# Reading a Streptomyces binding site through minibinder mutations

The target, a DUF3558 domain-containing protein from an unclassified Streptomyces: MTATALVALTATACSSGDSGSRVEGLCGPAADSAAGKSLREVLGTDDFTAEALVSDDRFAERFKQDLEEWGGGPNSTSPSFLCRFVPEGSKNHVLLGFAWSPADQPGKERARGGTVYDVSGATGTAVPLATELFAPCELGGELSGPSRKAVLRADATLTVDRGRDTDRQRETRELAFLYLMTREAAKVLGCENHPLADDPVVKPLTGSTP

The starting design, a 71-residue minibinder: MESVEELFREMIRHLSRLMDEPVVLSEEDFEAFRRVVERVRGMDNDMIIRAVLFEVEAEFYISLERRRRRR

Here is the predicted structure of the unmutated complex.
Amino acid sequence: MTATALVALTATACSSGDSGSRVEGLCGPAADSAAGKSLREVLGTDDFTAEALVSDDRFAERFKQDLEEWGGGPNSTSPSFLCRFVPEGSKNHVLLGFAWSPADQPGKERARGGTVYDVSGATGTAVPLATELFAPCELGGELSGPSRKAVLRADATLTVDRGRDTDRQRETRELAFLYLMTREAAKVLGCENHPLADDPVVKPLTGSTP
Amino acid sequence: MESVEELFREMIRHLSRLMDEPVVLSEEDFEAFRRVVERVRGMDNDMIIRAVLFEVEAEFYISLERRRRRR
Repeated sequence: MTATALVALTATACSSGDSGSRVEGLCGPAADSAAGKSLREVLGTDDFTAEALVSDDRFAERFKQDLEEWGGGPNSTSPSFLCRFVPEGSKNHVLLGFAWSPADQPGKERARGGTVYDVSGATGTAVPLATELFAPCELGGELSGPSRKAVLRADATLTVDRGRDTDRQRETRELAFLYLMTREAAKVLGCENHPLADDPVVKPLTGSTP
Repeated sequence: MESVEELFREMIRHLSRLMDEPVVLSEEDFEAFRRVVERVRGMDNDMIIRAVLFEVEAEFYISLERRRRRR
């Protein structure tokens, strides 16, 4: 009855599948894109609801305003949640959001008992129910200075069914997904350094063994 | 070590920014929030605590958006 609100956003042109309304922007990666394929691998299904909690333009506007107001303070900003993905008939979901974190101490909040990964040069961490990934984003204009003192922190919380996969297999898929969605978010933000350009290759880091 | 009350106030401040309007939550909402915070703080894992708070805030946001759309 109330699910109608999930599709009120401006539609993005569909590159595959049925014509009609669909989630626009970052939260609607095309099924044949790297991000879209990765999302389906994480969810384990092609049948899911996507919800853009904020439009791409409002995300970019608000997130840049957060950078200005934050000014490189000692703590990360509060994360802006962006997307929610719900497999059909499931209580599980994936929730994605972004924050600004101080560049000089990324991963300072590293969780005990989690695994630290290298994802094609980016640093990511996985614990039960959560992953994070850090990426540089160099903006232009008045944000040039502030953005160079910060990094993007991508956050995903994931309650999807683990099935029979090992923790390593599941965390690899989740971090590859987070890498690819962060790459798309960086494009929306206009990061001039074009971060996360390589294919994601997820490797655990020495000294992060459980 | 922020108090549960401080965390709740920060969440309300953040939700108000996202909604572009003042947010008021009930005493029942605070008690539900408090129970979650107290449960996860015993885990001594900042990333898990952050993830749970992120989930809780998102659920409040979605509920508030649904109510706003019915007005």

The site centred on the target's strands, around Phe81, Leu95 and Thr157. The binder laid its third helix across them, while its first helix reached toward a target helix bearing Arg62 and Asp66. No experiments stand behind this account: both the structures and the effects on binding were predicted by computer. Each trial altered the working design, meaning the best one up to that point.

## 1. Leu15→Ile/Asp46→Pro

With Leu15→Ile/Asp46→Pro, the modelled interface was essentially unchanged, and the starting design was retained. Leu15, in helix 1, had only grazed target Phe81, and isoleucine made no lasting contact. In helix 3, both aspartate and proline merely brushed target Glu109. There was probably little to lose.

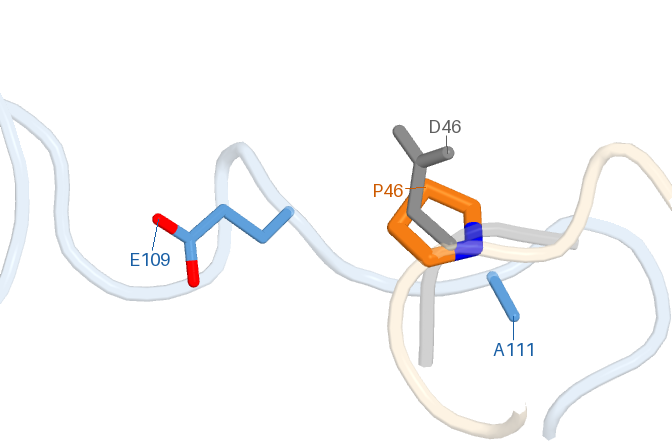
Asp46→Pro near target Glu109 and Ala111, with the old side chain gray, the new one orange and target residues blue. The close-ups each come from a single predicted structure, whose polar contacts are dashed; only those that persist from model to model count as bonds in the text.

## 2. Glu55→Lys

Glu55→Lys was expected to give a much weaker binder and was dropped. From helix 3, the glutamate had nestled against target His93 and Thr157, hydrogen-bonding to both. Lysine only leaned on target Leu95. Its amine cannot accept hydrogen bonds as a carboxylate does, which plausibly explains the loss.

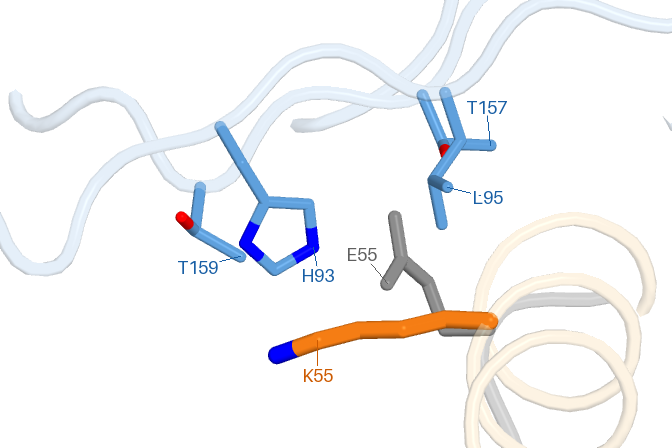
Glu55→Lys with target His93, Leu95, Thr157 and Thr159.

## 3. Glu59→Arg

Glu59→Arg proved far inferior by the score and was discarded. The variant could not be placed reliably on the target. Yet Glu59, in helix 3, had made no persistent contact, so the contacts leave this result unexplained.

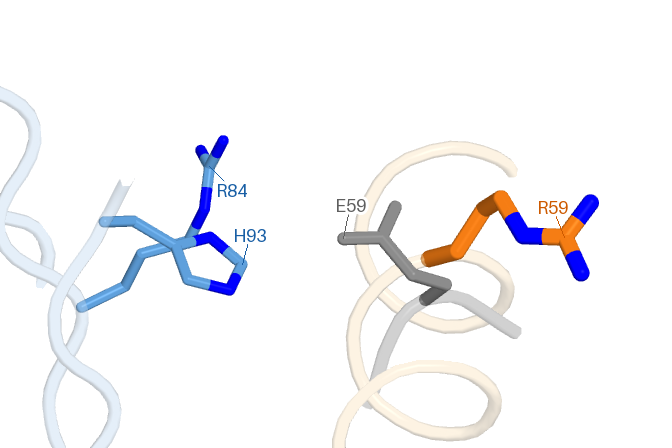
Glu59→Arg with target Arg84 and His93.

## 4. Glu55→Ala

The modelled interface deteriorated sharply with Glu55→Ala, which was set aside. Alanine gave up the hydrogen bonds to target His93 and Thr157 and scarcely reached target Leu95. Since a small neutral residue also fared badly, lysine's trouble probably went beyond its charge: both replacements removed a useful carboxylate.

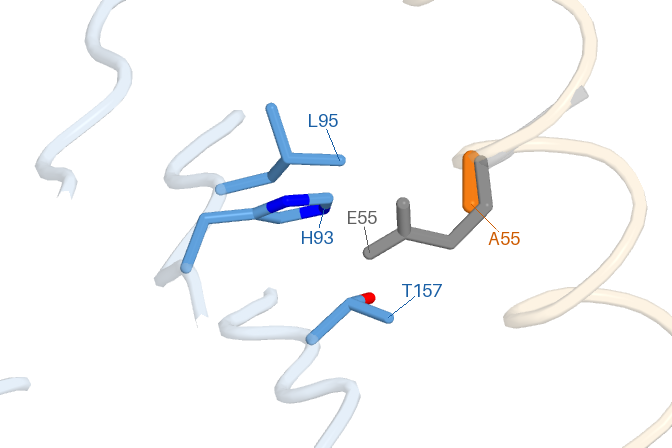
Glu55→Ala with target His93, Leu95 and Thr157.

## 5. Arg50→Asp/Glu57→Ile

Arg50→Asp/Glu57→Ile, both in helix 3, was inferior by the score and was not kept. Arg50 had formed salt bridges with target Glu132 and Asp155 while pressing against the like-charged target Arg153. Aspartate paired with target Arg110 instead, and Ile57 rested on target Phe81 as the glutamate had. An acid may suit the two target carboxylates poorly, but neither mutation was tested alone.

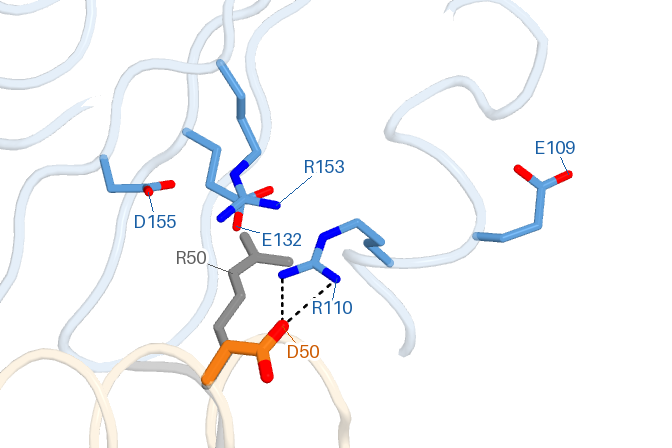
Arg50→Asp with target Glu109, Arg110, Glu132, Arg153 and Asp155.

## 6. Arg50→His

Arg50→His improved the modelled interface and entered the working design. Histidine surrendered both salt bridges, only skimming target Arg112, Glu132, Arg153 and Asp155. Elsewhere, binder His14 gained packing and a hydrogen bond to the backbone of target Pro79. A mostly neutral side chain may suit this patch of mixed charges, avoiding repulsion from both Arg153 and the acids.

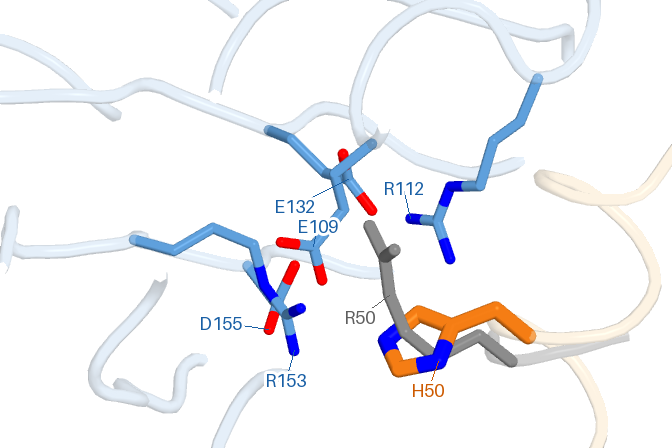
Arg50→His with target Glu109, Arg112, Glu132, Arg153 and Asp155.

## 7. Asn45→Ser/Met47→Val

Asn45→Ser/Met47→Val made for a weaker predicted binder, so the working design stood. In the loop before helix 3, serine exchanged asparagine's hydrogen bond to the target's Gly113 backbone for one to the Arg112 backbone. Met47, in helix 3, had spread across target Arg112, Thr125 to Val127 and Ala130 to Glu132; valine reached only target Arg110 and Val127. The reduced packing was a likely cause, though this pair could not establish it.

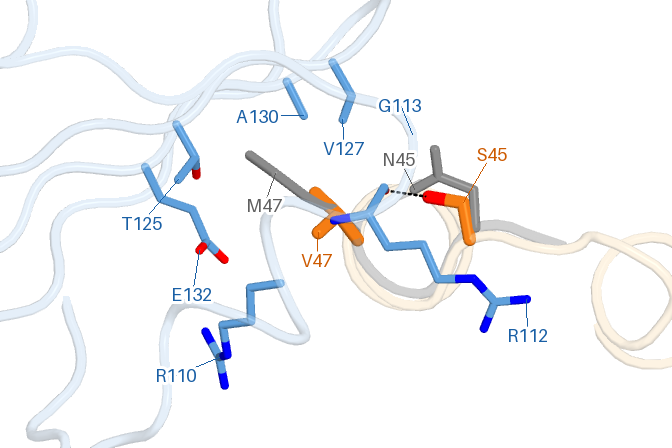
Met47→Val and Asn45→Ser with target Arg110, Arg112, Gly113, Thr125, Val127, Ala130 and Glu132.

## 8. Met47→Val

On its own, Met47→Val was also inferior by the score and was rejected. Valine touched target Thr125, Val127, Ala130 and Glu132, but the binder shifted and its His14 lost hold of target Pro79. This mutation was therefore enough to cause a setback, probably because short, branched valine cannot follow the surface as flexible methionine does.

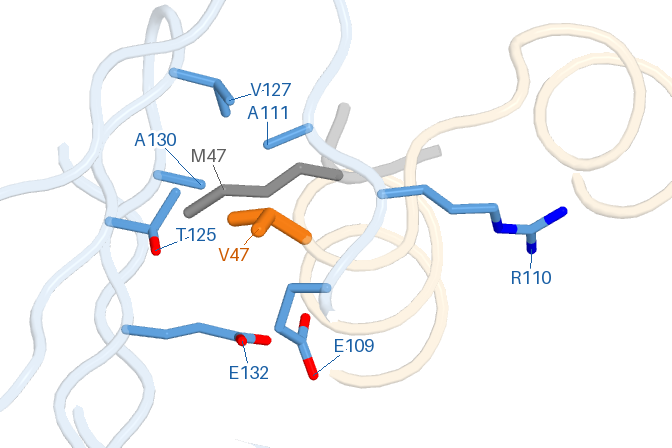
Met47→Val with target Glu109, Arg110, Ala111, Thr125, Val127, Ala130 and Glu132.

## 9. Arg17→Asp

Arg17→Asp caused a large deterioration of the modelled interface and went no further. From helix 1, arginine had formed salt bridges with target Asp66 and Glu69. Aspartate had only a backbone hydrogen bond with target Arg62. Losing the ion pairs probably hurt, perhaps compounded by placing an acid near other acids.

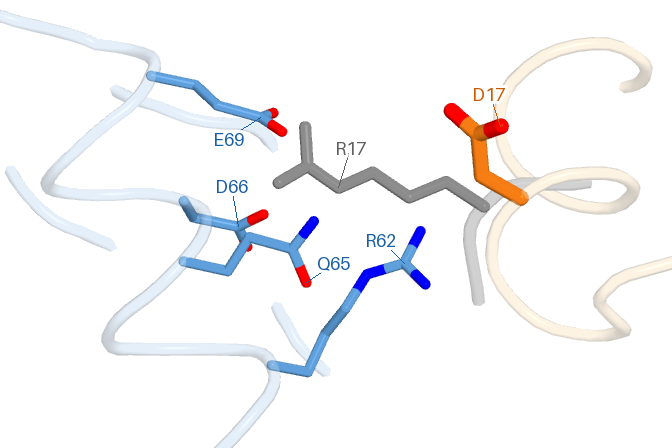
Arg17→Asp with target Arg62, Gln65, Asp66 and Glu69.

## 10. Ala58→Ser

The Ala58→Ser variant was expected to be a weaker binder and was left behind. Both side chains sat against target Phe81 and Leu95 from the middle of helix 3, though with serine, binder His14 lost its contacts with target Pro79. A hydroxyl is costly to bury without a partner, so this greasy spot likely preferred the methyl group.

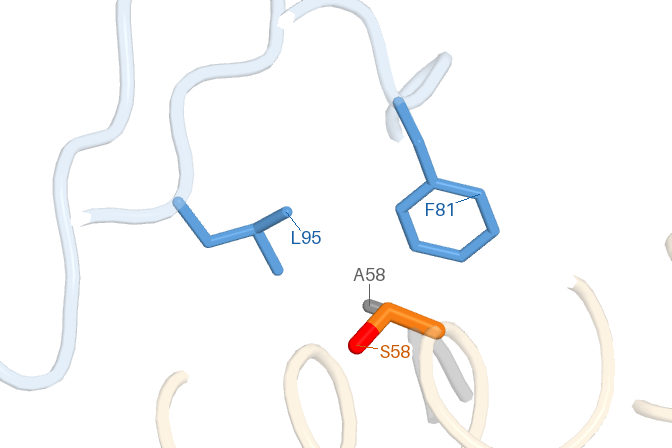
Ala58→Ser with target Phe81 and Leu95.

## 11. Phe54→Glu

By the score, Phe54→Glu was far inferior, and phenylalanine stayed. Its ring, on helix 3, had covered target Pro79, Phe81, Leu95, Gly97, Asp155 and Thr157. Glutamate kept the Pro79 and Phe81 contacts and formed a salt bridge with target Arg153, but came close to the negative Asp155. The new ion pair apparently could not repay the lost hydrophobic packing.

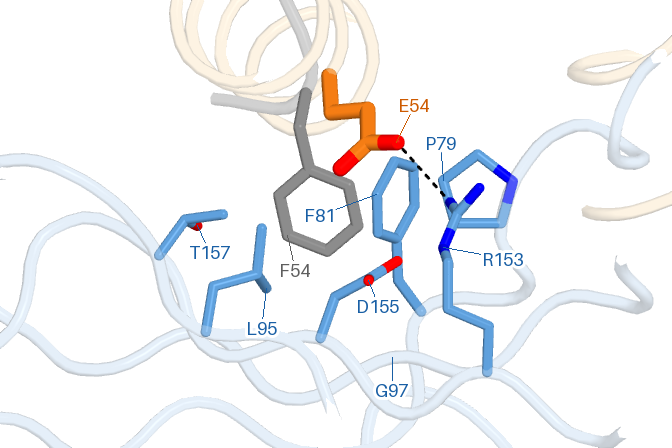
Phe54→Glu with target Pro79, Phe81, Leu95, Gly97, Arg153, Asp155 and Thr157.

## 12. Arg41→Leu/Ala58→Asn

After Arg41→Leu/Ala58→Asn, the modelled interface deteriorated severely, and neither mutation was adopted. No dependable binding arrangement emerged. Arg41, in helix 2, had lacked a stable target contact, whereas Ala58 had fitted against target Phe81 and Leu95. A larger polar residue there is a reasonable suspect given the serine result, but Leu41 may have contributed.

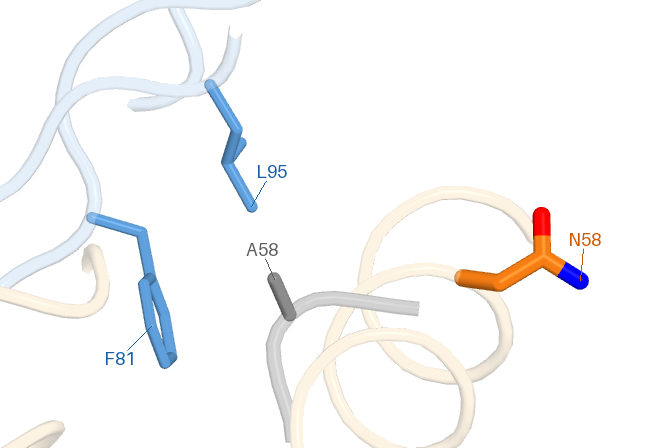
Ala58→Asn with target Phe81 and Leu95, the variant overlaid on the earlier design's pose.

## 13. Glu65→Lys

Glu65→Lys yielded a stronger predicted binder and was carried forward alongside His50. Late in helix 3, glutamate had found no regular partner. Lysine lay against target Leu53 and hydrogen-bonded to its backbone, while binder Tyr61 ceased packing on that leucine. Lysine's chemistry may explain the gain: its hydrocarbon stem can cover a leucine while its amine donates to a carbonyl.

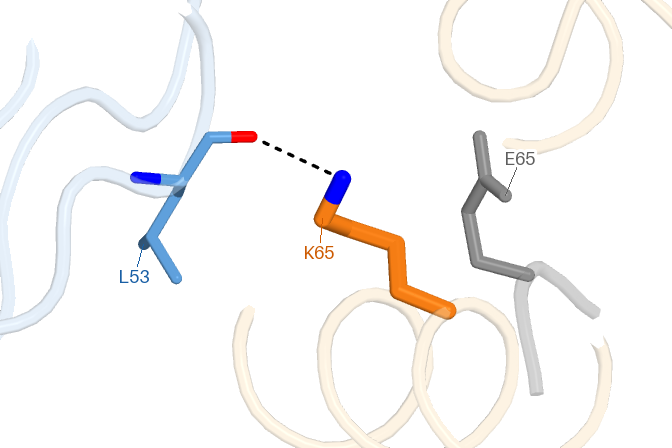
Glu65→Lys with target Leu53.

## 14. Arg17→Trp

Arg17→Trp was expected to be a far weaker binder and was not retained. Tryptophan lodged against target Val54, Arg58, Arg62 and Leu82 and made a backbone hydrogen bond with Arg58, but the salt bridge to target Asp66 vanished. The binder moved, separating its His14 from target Pro79 and its Asp20 from target Arg62. As with aspartate, the missing positive charge seemed important, and extra packing did not compensate.

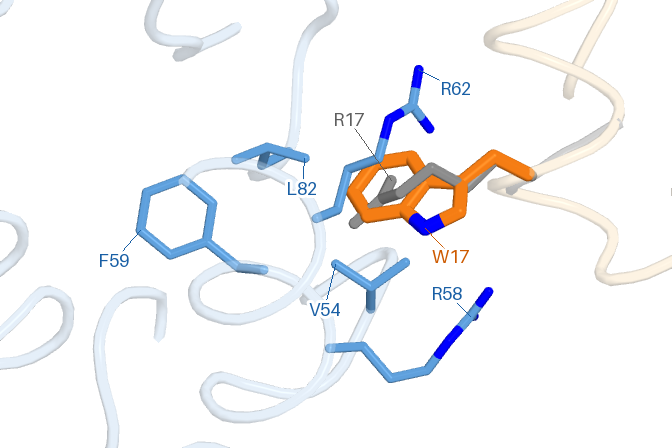
Arg17→Trp with target Val54, Arg58, Phe59, Arg62 and Leu82, the old binder overlaid on the new pose.

## 15. His14→Asn/Asp46→Leu

His14→Asn/Asp46→Leu was superior by the score and became the working design. In helix 1, Asn14 kept histidine's contact with target Ser78 and its hydrogen bond to the Pro79 backbone, while shedding the packing against Pro79 and Phe81. Asp46 had hardly met target Arg112; leucine packed against it, and their backbones formed a hydrogen bond. Binder Arg17 also gained a hydrogen bond to the Pro79 backbone. Both ends of the interface may have settled more snugly, but the credit cannot be divided between the mutations.

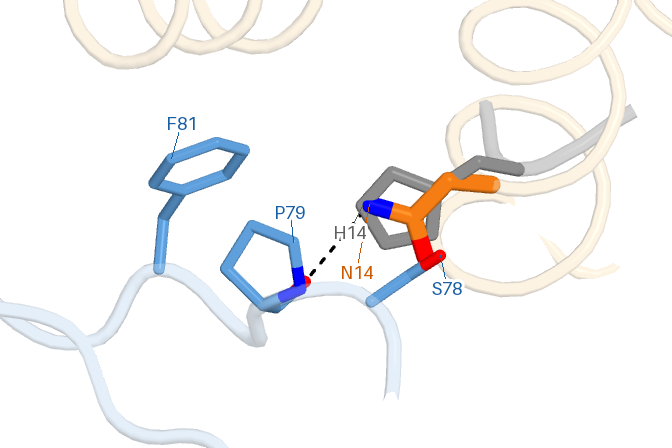
His14→Asn with target Ser78, Pro79 and Phe81.

## What this target wants

The best design combined His14→Asn/Asp46→Leu/Arg50→His/Glu65→Lys. It was far superior to the start by the score, and its interface was predicted with confidence.

The final sequence: MESVEELFREMIRNLSRLMDEPVVLSEEDFEAFRRVVERVRGMDNLMIIHAVLFEVEAEFYISLKRRRRRR

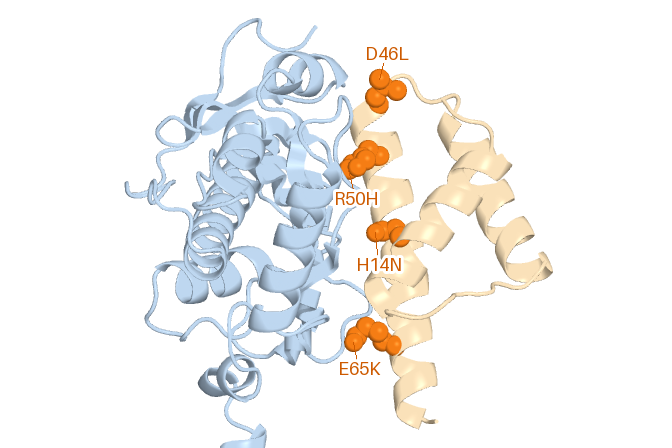
The final complex, with the target pale blue, the binder pale orange and side chains that differ from the start as orange spheres.

The predictions favored a hydrophobic centre on helix 3: aromatic Phe54 and small, nonpolar Ala58 against target Phe81 and Leu95, with long, flexible Met47 beside target Val127. They also favored two polar anchors: the Glu55 carboxylate for target His93 and Thr157, and positive Arg17 for target Asp66.

Around the edges, the models preferred histidine at binder position 50 among the target's mixed charges, and lysine at 65 to reach target Leu53. Asn14 and Leu46 were supported only as a pair.

The predictions argued against putting polar groups in the centre, shortening Met47, or trading away either anchor, even for more packing. They also disfavored arginine at binder position 59, a reminder that a residue without lasting contacts is not necessarily free to change.